# Mutating a nanobody against a Halanaerobiales S4 domain protein

A helix glutamate, hydrogen-bonded to the backbone of the starting nanobody's CDR2 loop, marks this site on an RNA-binding S4 domain-containing protein from Halanaerobiales. All structures and outcomes here come from a model: plausible predictions, but untested.

Target sequence: MFDEDKLLNHLHREEDRRLGSHVLDKCEQVLKYHKTQATDFLNPYQIEIAVPLIEQVAEINFKKEGGYHRAERKRLVIFPEYLFPDLIEKQIKIYQLDGNFAFQKLTHRDFLGALMGLGLQRKMIGDILVHSDSAQIIVAAEIQDIIELKLDKVHQVPVEVKEIDESEIIKPVKHEKEILTTVASMRLDSVASSGFGDSRNKMSRDIENEKVKLNWKIESDPAAEVEIGDLISVRGRGRVKVEEQRGISNKGRIKLTLKRLT

Starting nanobody: QVQLVESGGGSAQPGGSLRLSCAVSGSDTDFLYMGWFRQAPGKQRELVARILRIIRITNYADSVKGRFTISRDNGWNTVYLQSNSLKPEDSAVYYCNVLTFSDDDWFNSKYWGQGTQVTVSS

Predicted complex (target, then binder):
Amino acid sequence: MFDEDKLLNHLHREEDRRLGSHVLDKCEQVLKYHKTQATDFLNPYQIEIAVPLIEQVAEINFKKEGGYHRAERKRLVIFPEYLFPDLIEKQIKIYQLDGNFAFQKLTHRDFLGALMGLGLQRKMIGDILVHSDSAQIIVAAEIQDIIELKLDKVHQVPVEVKEIDESEIIKPVKHEKEILTTVASMRLDSVASSGFGDSRNKMSRDIENEKVKLNWKIESDPAAEVEIGDLISVRGRGRVKVEEQRGISNKGRIKLTLKRLT
Amino acid sequence: QVQLVESGGGSAQPGGSLRLSCAVSGSDTDFLYMGWFRQAPGKQRELVARILRIIRITNYADSVKGRFTISRDNGWNTVYLQSNSLKPEDSAVYYCNVLTFSDDDWFNSKYWGQGTQVTVSS
């Protein structure tokens, strides 16, 4: 039994504490039953909550499974420390979806919608990699039968489903655009408006309306402090990374390099 | 392939201070945290302090809270441990540590420096 109040007292959001409690329950199950446990797919923010908790538990280890080196969504696979990690069965499966997409370009939302339409929860779904004539999906291993037996179309386009391994993943190539700018302060509304090319007032409203994430977490405070290395996402608009501070102008404005990711 | 080189260890009197540094290179891989662990003779390696990159909080061992401060430069090329009010029980080899975001077997994403000795006279 863990002292969850002590272990979780640094987490201020109820959702984050709930995740932490669930992770600790998985660790307890590994210790009690000596069986591998896996988390749901977690985003990088959630992984940073989970990993320190797992590392405080003696006699267990973990590994991260996302399907490829830079996968954003990953399961944490937790197991007794006496087991060799390369002998732990993979807790994810990777599928290629092929179809005739010539008449209808399918989006990430279309593939996610098809998976959800089979009754699957987002928590069981990793990254979805959309290509011009195919897609590749990463899912929890326990749902393989549903994928292989029931996934036959995406949005009206028939698809063929084939299990593949990590070496067959076509890794996403992100196009980056460098933006050299200045801001009066490191406020979220100032940095994001500069990076996305919006007025500060419009960005402030989007933040307050929960359309903006700072480091994978919805941020509703336009005055939230932004730091070098942060990732800002606006619903439907893509992402901006805060790359570096180049200095301070004579008027005290902060010179920033941003990377627009599309 | 992250490489870590510690410096700043040495001897101190009780109540003294040391500043440890860790030069981090090869950091084209995203990472989850950077920090410091220590290992005294006959004991297991234990967390001293770390900085979580995304959440932006620090974790300190209870035994060092209020006495040690972890910090880093803006580019994450150097991680520091300011060790104040040193006690004989702080004597250990101190290791810089980075955990990356990569998919792994357990050896491929956790990196350690060579260690630097801190000795506090009794």

Numbering is sequential along each chain, not by an antibody scheme. Residues belong to the nanobody unless marked as the target's. Each round is compared with the current lead, initially the starting nanobody.

## Round 1: p.Arg53Tyr + p.Ile54Asn + p.Phe101Asp + p.Asp103Tyr

These CDR2 and CDR3 mutations bring a large predicted loss and are dropped. Asn54 hydrogen-bonds to target Glu48 but gives up isoleucine's packing against target Pro44, Tyr45, Asn215 and Trp216. Asp101 trades aromatic packing for salt bridges, Tyr103 loses a salt bridge, Tyr53 loses a backbone hydrogen bond, and the pose shifts. Lost nonpolar contact is a plausible cause.

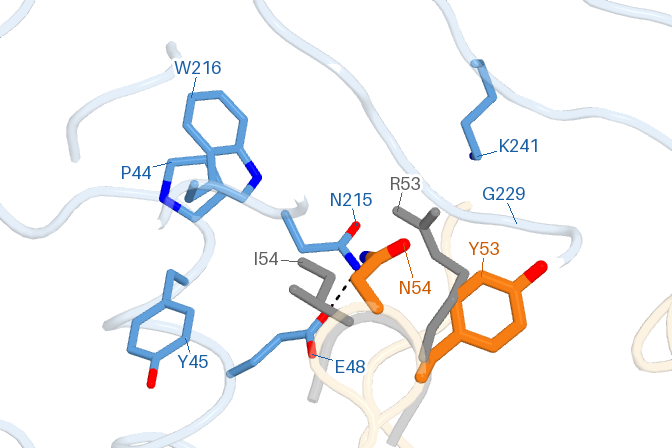
p.Ile54Asn and p.Arg53Tyr near target Glu48 and Trp216, with old side chains gray, new ones orange and target residues blue. Only one of the repeated predictions is pictured each time, with dashes for its possible hydrogen bonds; the text counts only contacts that most of the models share.

## Round 2: p.Ser102His + p.Asp105Ser

This CDR3 pair is expected to help and becomes the current lead. Ser102 hydrogen-bonded to target Lys64 and His69; the larger histidine lies against target Arg70 and bonds to target Lys74 and the His69 backbone. Position 105 contributes little contact either way, so histidine's reach may explain the gain, though it is not isolated.

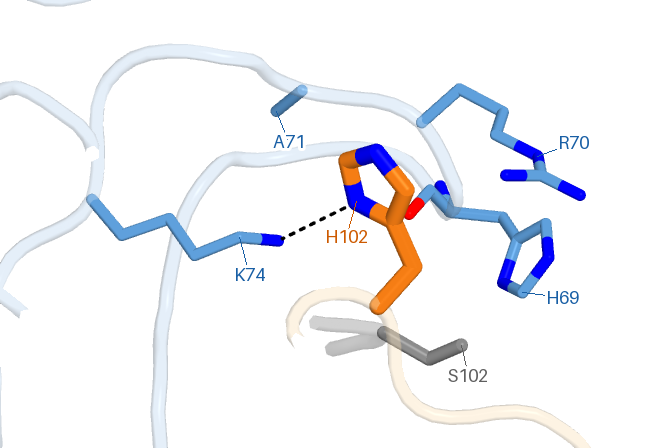
p.Ser102His beside target His69, Arg70 and Lys74.

## Round 3: p.Arg56Lys + p.His102Glu

A predicted loss follows, so the current lead stands. In CDR2, Lys56 keeps arginine's salt bridges to target Glu227 and Asp230 but misses its hydrogen bond to the target Glu225 backbone. In CDR3, Glu102 abandons target Arg70 and Lys74. Either could be responsible.

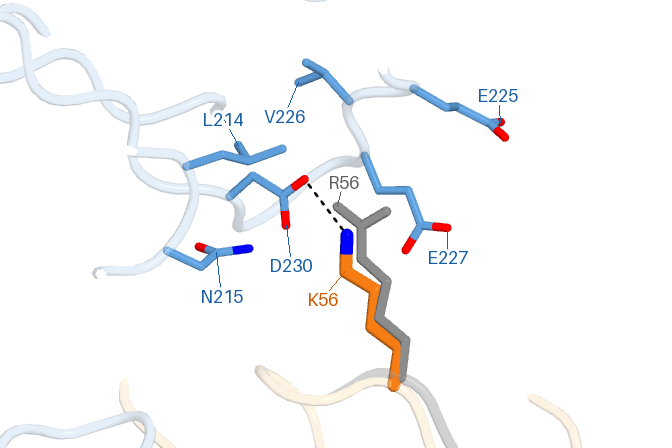
p.Arg56Lys near target Glu225, Glu227 and Asp230.

## Round 4: p.Arg53Tyr + p.Ile55Ala + p.Trp106Ser + p.Phe107Leu

The set yields a predicted gain and is carried forward. In CDR2, Ala55 retains contact with target Tyr45 and Glu48, while Tyr53 loses arginine's hydrogen bonds. In CDR3, Ser106 meets target Lys63 where tryptophan had no stable partner, but Leu107 sheds most of phenylalanine's packing. Smaller side chains may let the loops settle; the contacts give no clear explanation.

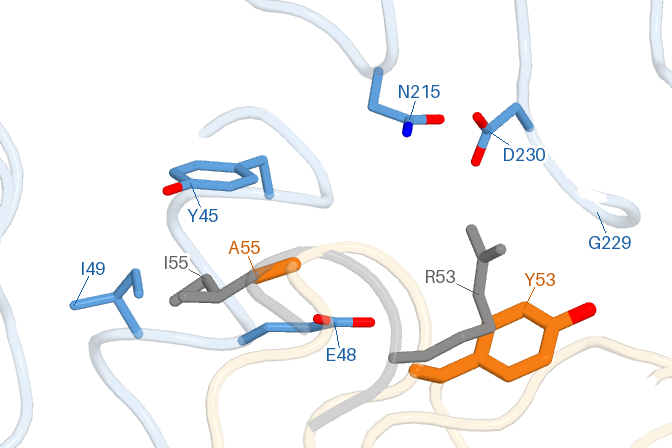
p.Ile55Ala and p.Arg53Tyr near target Tyr45, Glu48 and Ile49.

## Round 5: p.Phe101Trp + p.Asp103Glu

No real change is predicted for this CDR3 pair, which is set aside. Phe101 rested on target Lys74, whereas Trp101 lies against target Pro44 and Ile47. Glu103 adds a backbone hydrogen bond with target Lys64, without evident benefit.

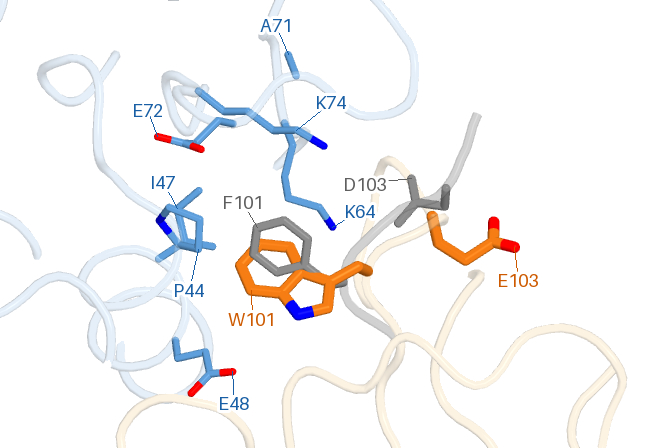
p.Phe101Trp and p.Asp103Glu near target Pro44, Ile47 and Lys64.

## Round 6: p.Phe31Trp + p.Leu99Phe

Enlarging both residues is predicted to be neutral, leaving the current lead in place. CDR1 position 31 only grazes target Glu48 with either ring. In CDR3, Phe99 presses against target Val51 and Glu55, which leucine merely brushed.

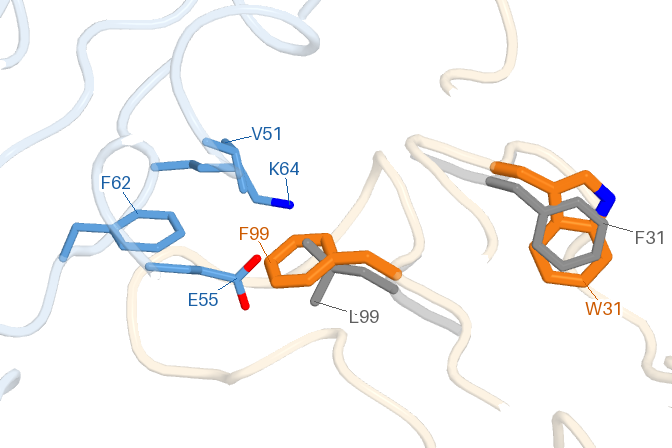
p.Leu99Phe and p.Phe31Trp near target Val51 and Glu55.

## Round 7: p.Phe101Trp + p.Asn108Ala

Together these CDR3 mutations are expected to help, and both are kept. Trp101 leaves phenylalanine's place at target Lys74 for target Phe62, Lys64 and Leu76. Ala108 also touches target Phe62, where asparagine had no lasting contact. Since tryptophan brought no gain in round 5, the small nonpolar alanine may help directly or make room for the ring.

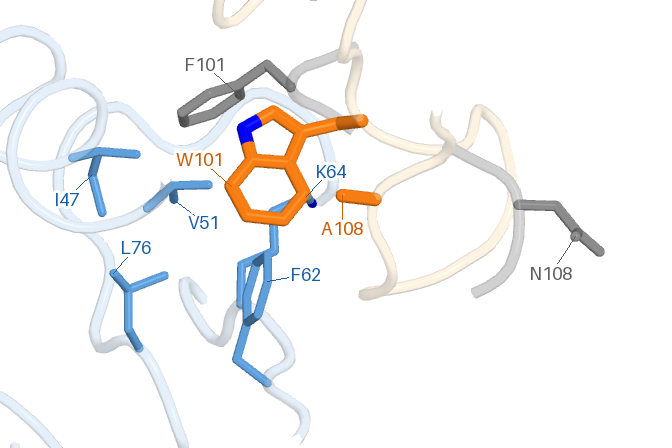
p.Phe101Trp and p.Asn108Ala near target Phe62, Lys64 and Leu76, with the old nanobody laid onto the new pose.

## Round 8: p.Arg50Trp + p.Leu52Val

This CDR2 pair is expected to hurt and is discarded. Trp50 keeps arginine's contact with target Pro52 and adds target His10, but the shorter Val52 no longer reaches target Ile49. Tyr33 also loses its hydrogen bond to target Glu55, suggesting a disturbed fit along the helix.

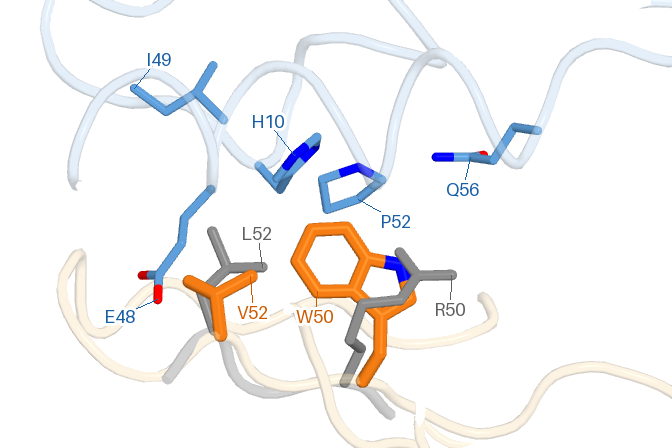
p.Leu52Val and p.Arg50Trp near target His10, Ile49 and Pro52.

## Round 9: p.Leu32His + p.Ile54Asn

The predicted loss is large, and neither mutation is kept. No reliable pose emerges, so the new contacts are unknown. Leu32 in CDR1 only skimmed the target, whereas Ile54 nestled against target Glu48, Asn215 and Trp216. As in round 1, polar Asn54 is the likelier cause, though it is never tested alone.

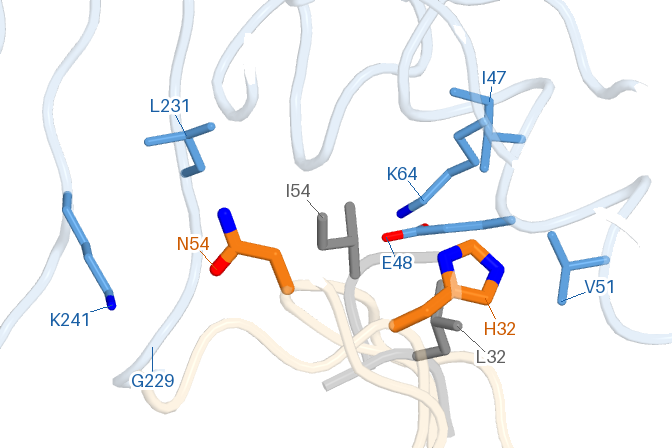
p.Ile54Asn and p.Leu32His near target Ile47, Glu48 and Val51.

## Round 10: p.Leu99Arg + p.Ser105Asn

These CDR3 mutations come out level in the model and are not adopted. Arg99 gains a salt bridge to target Glu55 and Asn105 meets target Pro85. Meanwhile Trp101 loses target Phe62 and Leu76, perhaps cancelling the benefit.

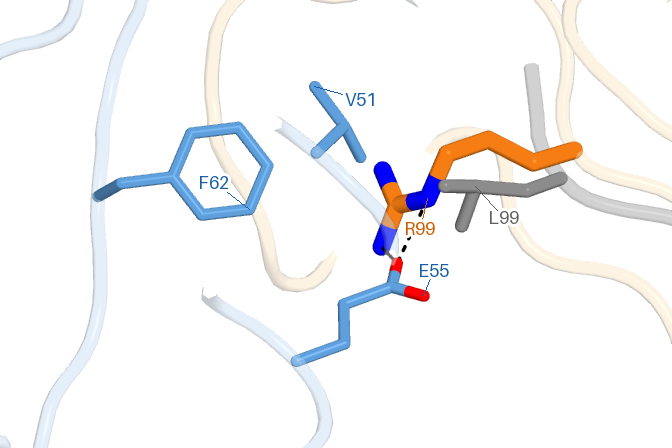
p.Leu99Arg near target Val51, Glu55 and Phe62.

## Round 11: p.Tyr53His + p.His102Gly

With no predicted difference, the current lead stays. In CDR2, both Tyr53 and His53 bond to target Glu48 through the backbone, which needs no particular side chain. His102 in CDR3 now only brushes target His69, as does glycine, so its earlier role seems to have faded.

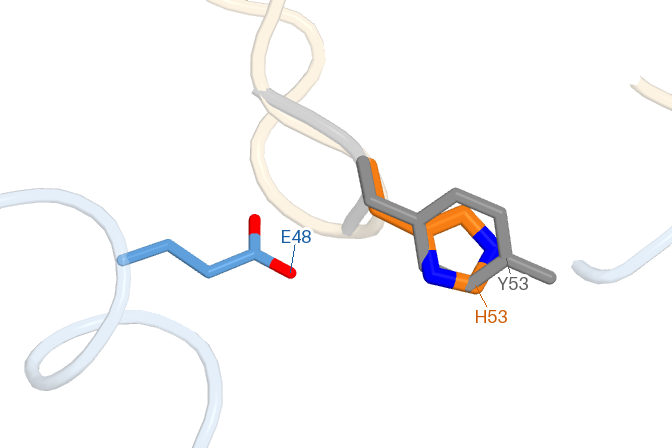
p.Tyr53His beside target Glu48.

## Round 12: p.His102Gly + p.Ser106Tyr + p.Ala108Pro + p.Lys110Arg

This CDR3 set is expected to neither help nor hurt, and is left behind. Tyr106 preserves serine's backbone pairing with target Lys64, Pro108 still touches target Phe62, and Arg110 keeps the salt bridge to target Glu55. New hydrogen bonds, Gly102 to target His69 and Tyr106 to target Glu166, bring no net advantage.

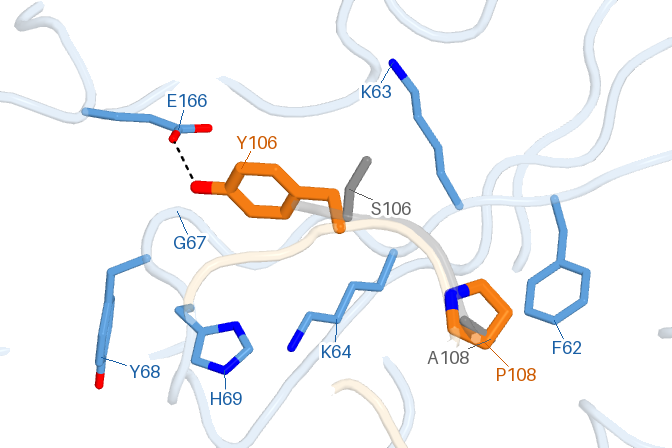
p.Ser106Tyr and p.Ala108Pro near target Phe62, Lys64 and Glu166.

## Round 13: p.Leu99Lys + p.Ala108Trp

The predicted result is a tie, so these CDR3 mutations are dropped. Lys99 forms a salt bridge with target Glu55. Trp108 spreads over target Val51, Phe62, Lys64 and Leu76, while Trp101 loses target Phe62 and Leu76. The rings appear to compete for one patch.

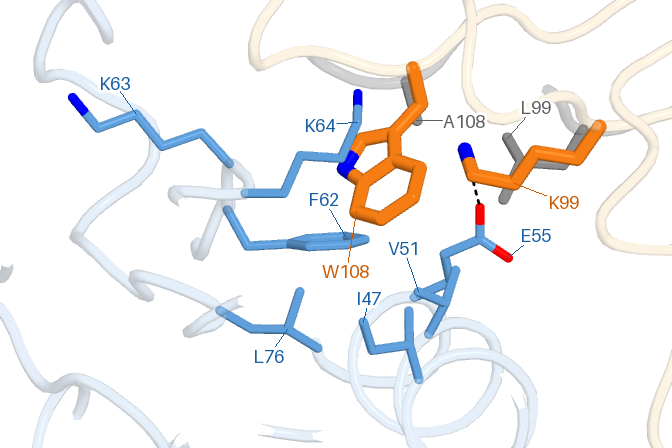
p.Ala108Trp and p.Leu99Lys near target Glu55, Phe62 and Leu76.

## Round 14: p.Phe31Met + p.Ser106Tyr

Predicted binding holds steady, and the current lead remains. Met31 in CDR1 is as peripheral as phenylalanine. Tyr106 in CDR3 keeps serine's contacts and again reaches target Glu166, suggesting that the backbone pairing matters more than the side chain.

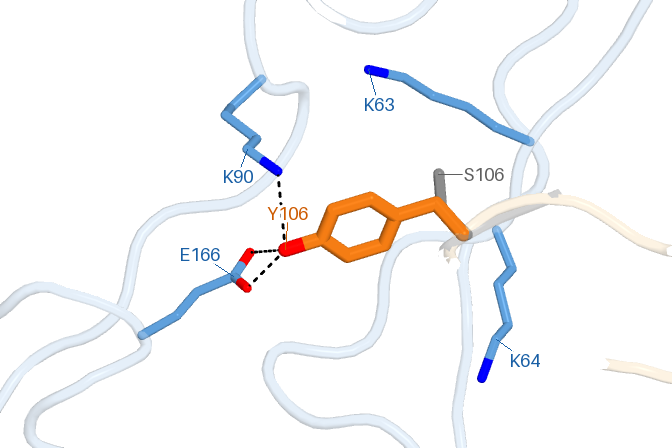
p.Ser106Tyr near target Lys63, Lys64 and Glu166.

## Round 15: p.Leu52Ala + p.Tyr53Ser + p.Ser106Tyr + p.Leu107Arg

The combination is expected to hurt badly and is rejected. Ala52 loses target Ile49, and Tyr33 lets go of target Glu55, echoing round 8. Arg107 gives up leucine's packing on target Lys63 and Pro85. Ser53 and Tyr106 keep their backbone bonds, so positions 52 and 107 are the stronger suspects.

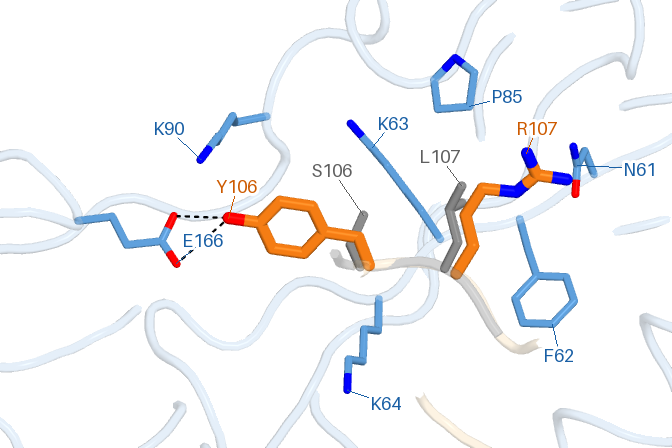
p.Ser106Tyr and p.Leu107Arg near target Lys63, Lys64 and Pro85.

## What the target wants

The best design is the round 7 lead, combining rounds 2, 4 and 7 for a large predicted gain over the start, with a confidently modelled interface.

Final nanobody: QVQLVESGGGSAQPGGSLRLSCAVSGSDTDFLYMGWFRQAPGKQRELVARILYIARITNYADSVKGRFTISRDNGWNTVYLQSNSLKPEDSAVYYCNVLTWHDDSSLASKYWGQGTQVTVSS

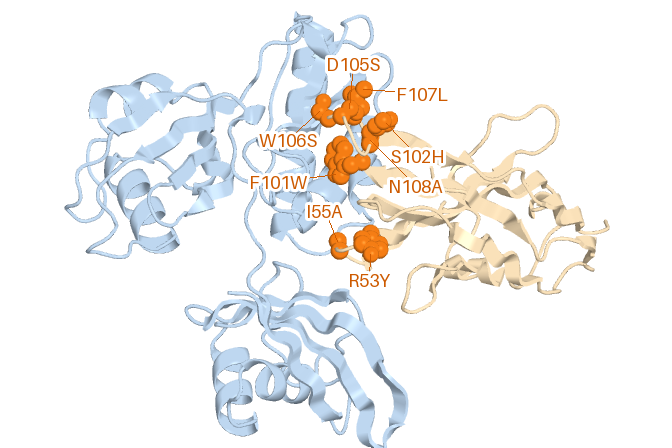
The final complex, with the target pale blue, the nanobody pale orange and side chains differing from the start as orange spheres.

The predictions favor a CDR2 whose backbone at positions 53 to 55 holds target Glu48, with sizeable nonpolar side chains at 52 and 54 against target Ile49 and Trp216. Alanine suffices at 55. Arg56 and framework Arg72 suit the acidic patch around target Glu227, while Tyr33 and Lys110 engage target Glu55 and Asp30 pairs with target Arg70.

In CDR3, they favor one large aromatic on target Phe62 and Leu76, as with Trp101 beside a small Ala108, plus backbone pairing from 106 to target Lys64 and nonpolar Leu107 near target Pro85. Extra bulk or charge at 99 brings no predicted gain. Asparagine at 54, a shortened 52 and arginine at 107 look best avoided, although each was tried only alongside other mutations.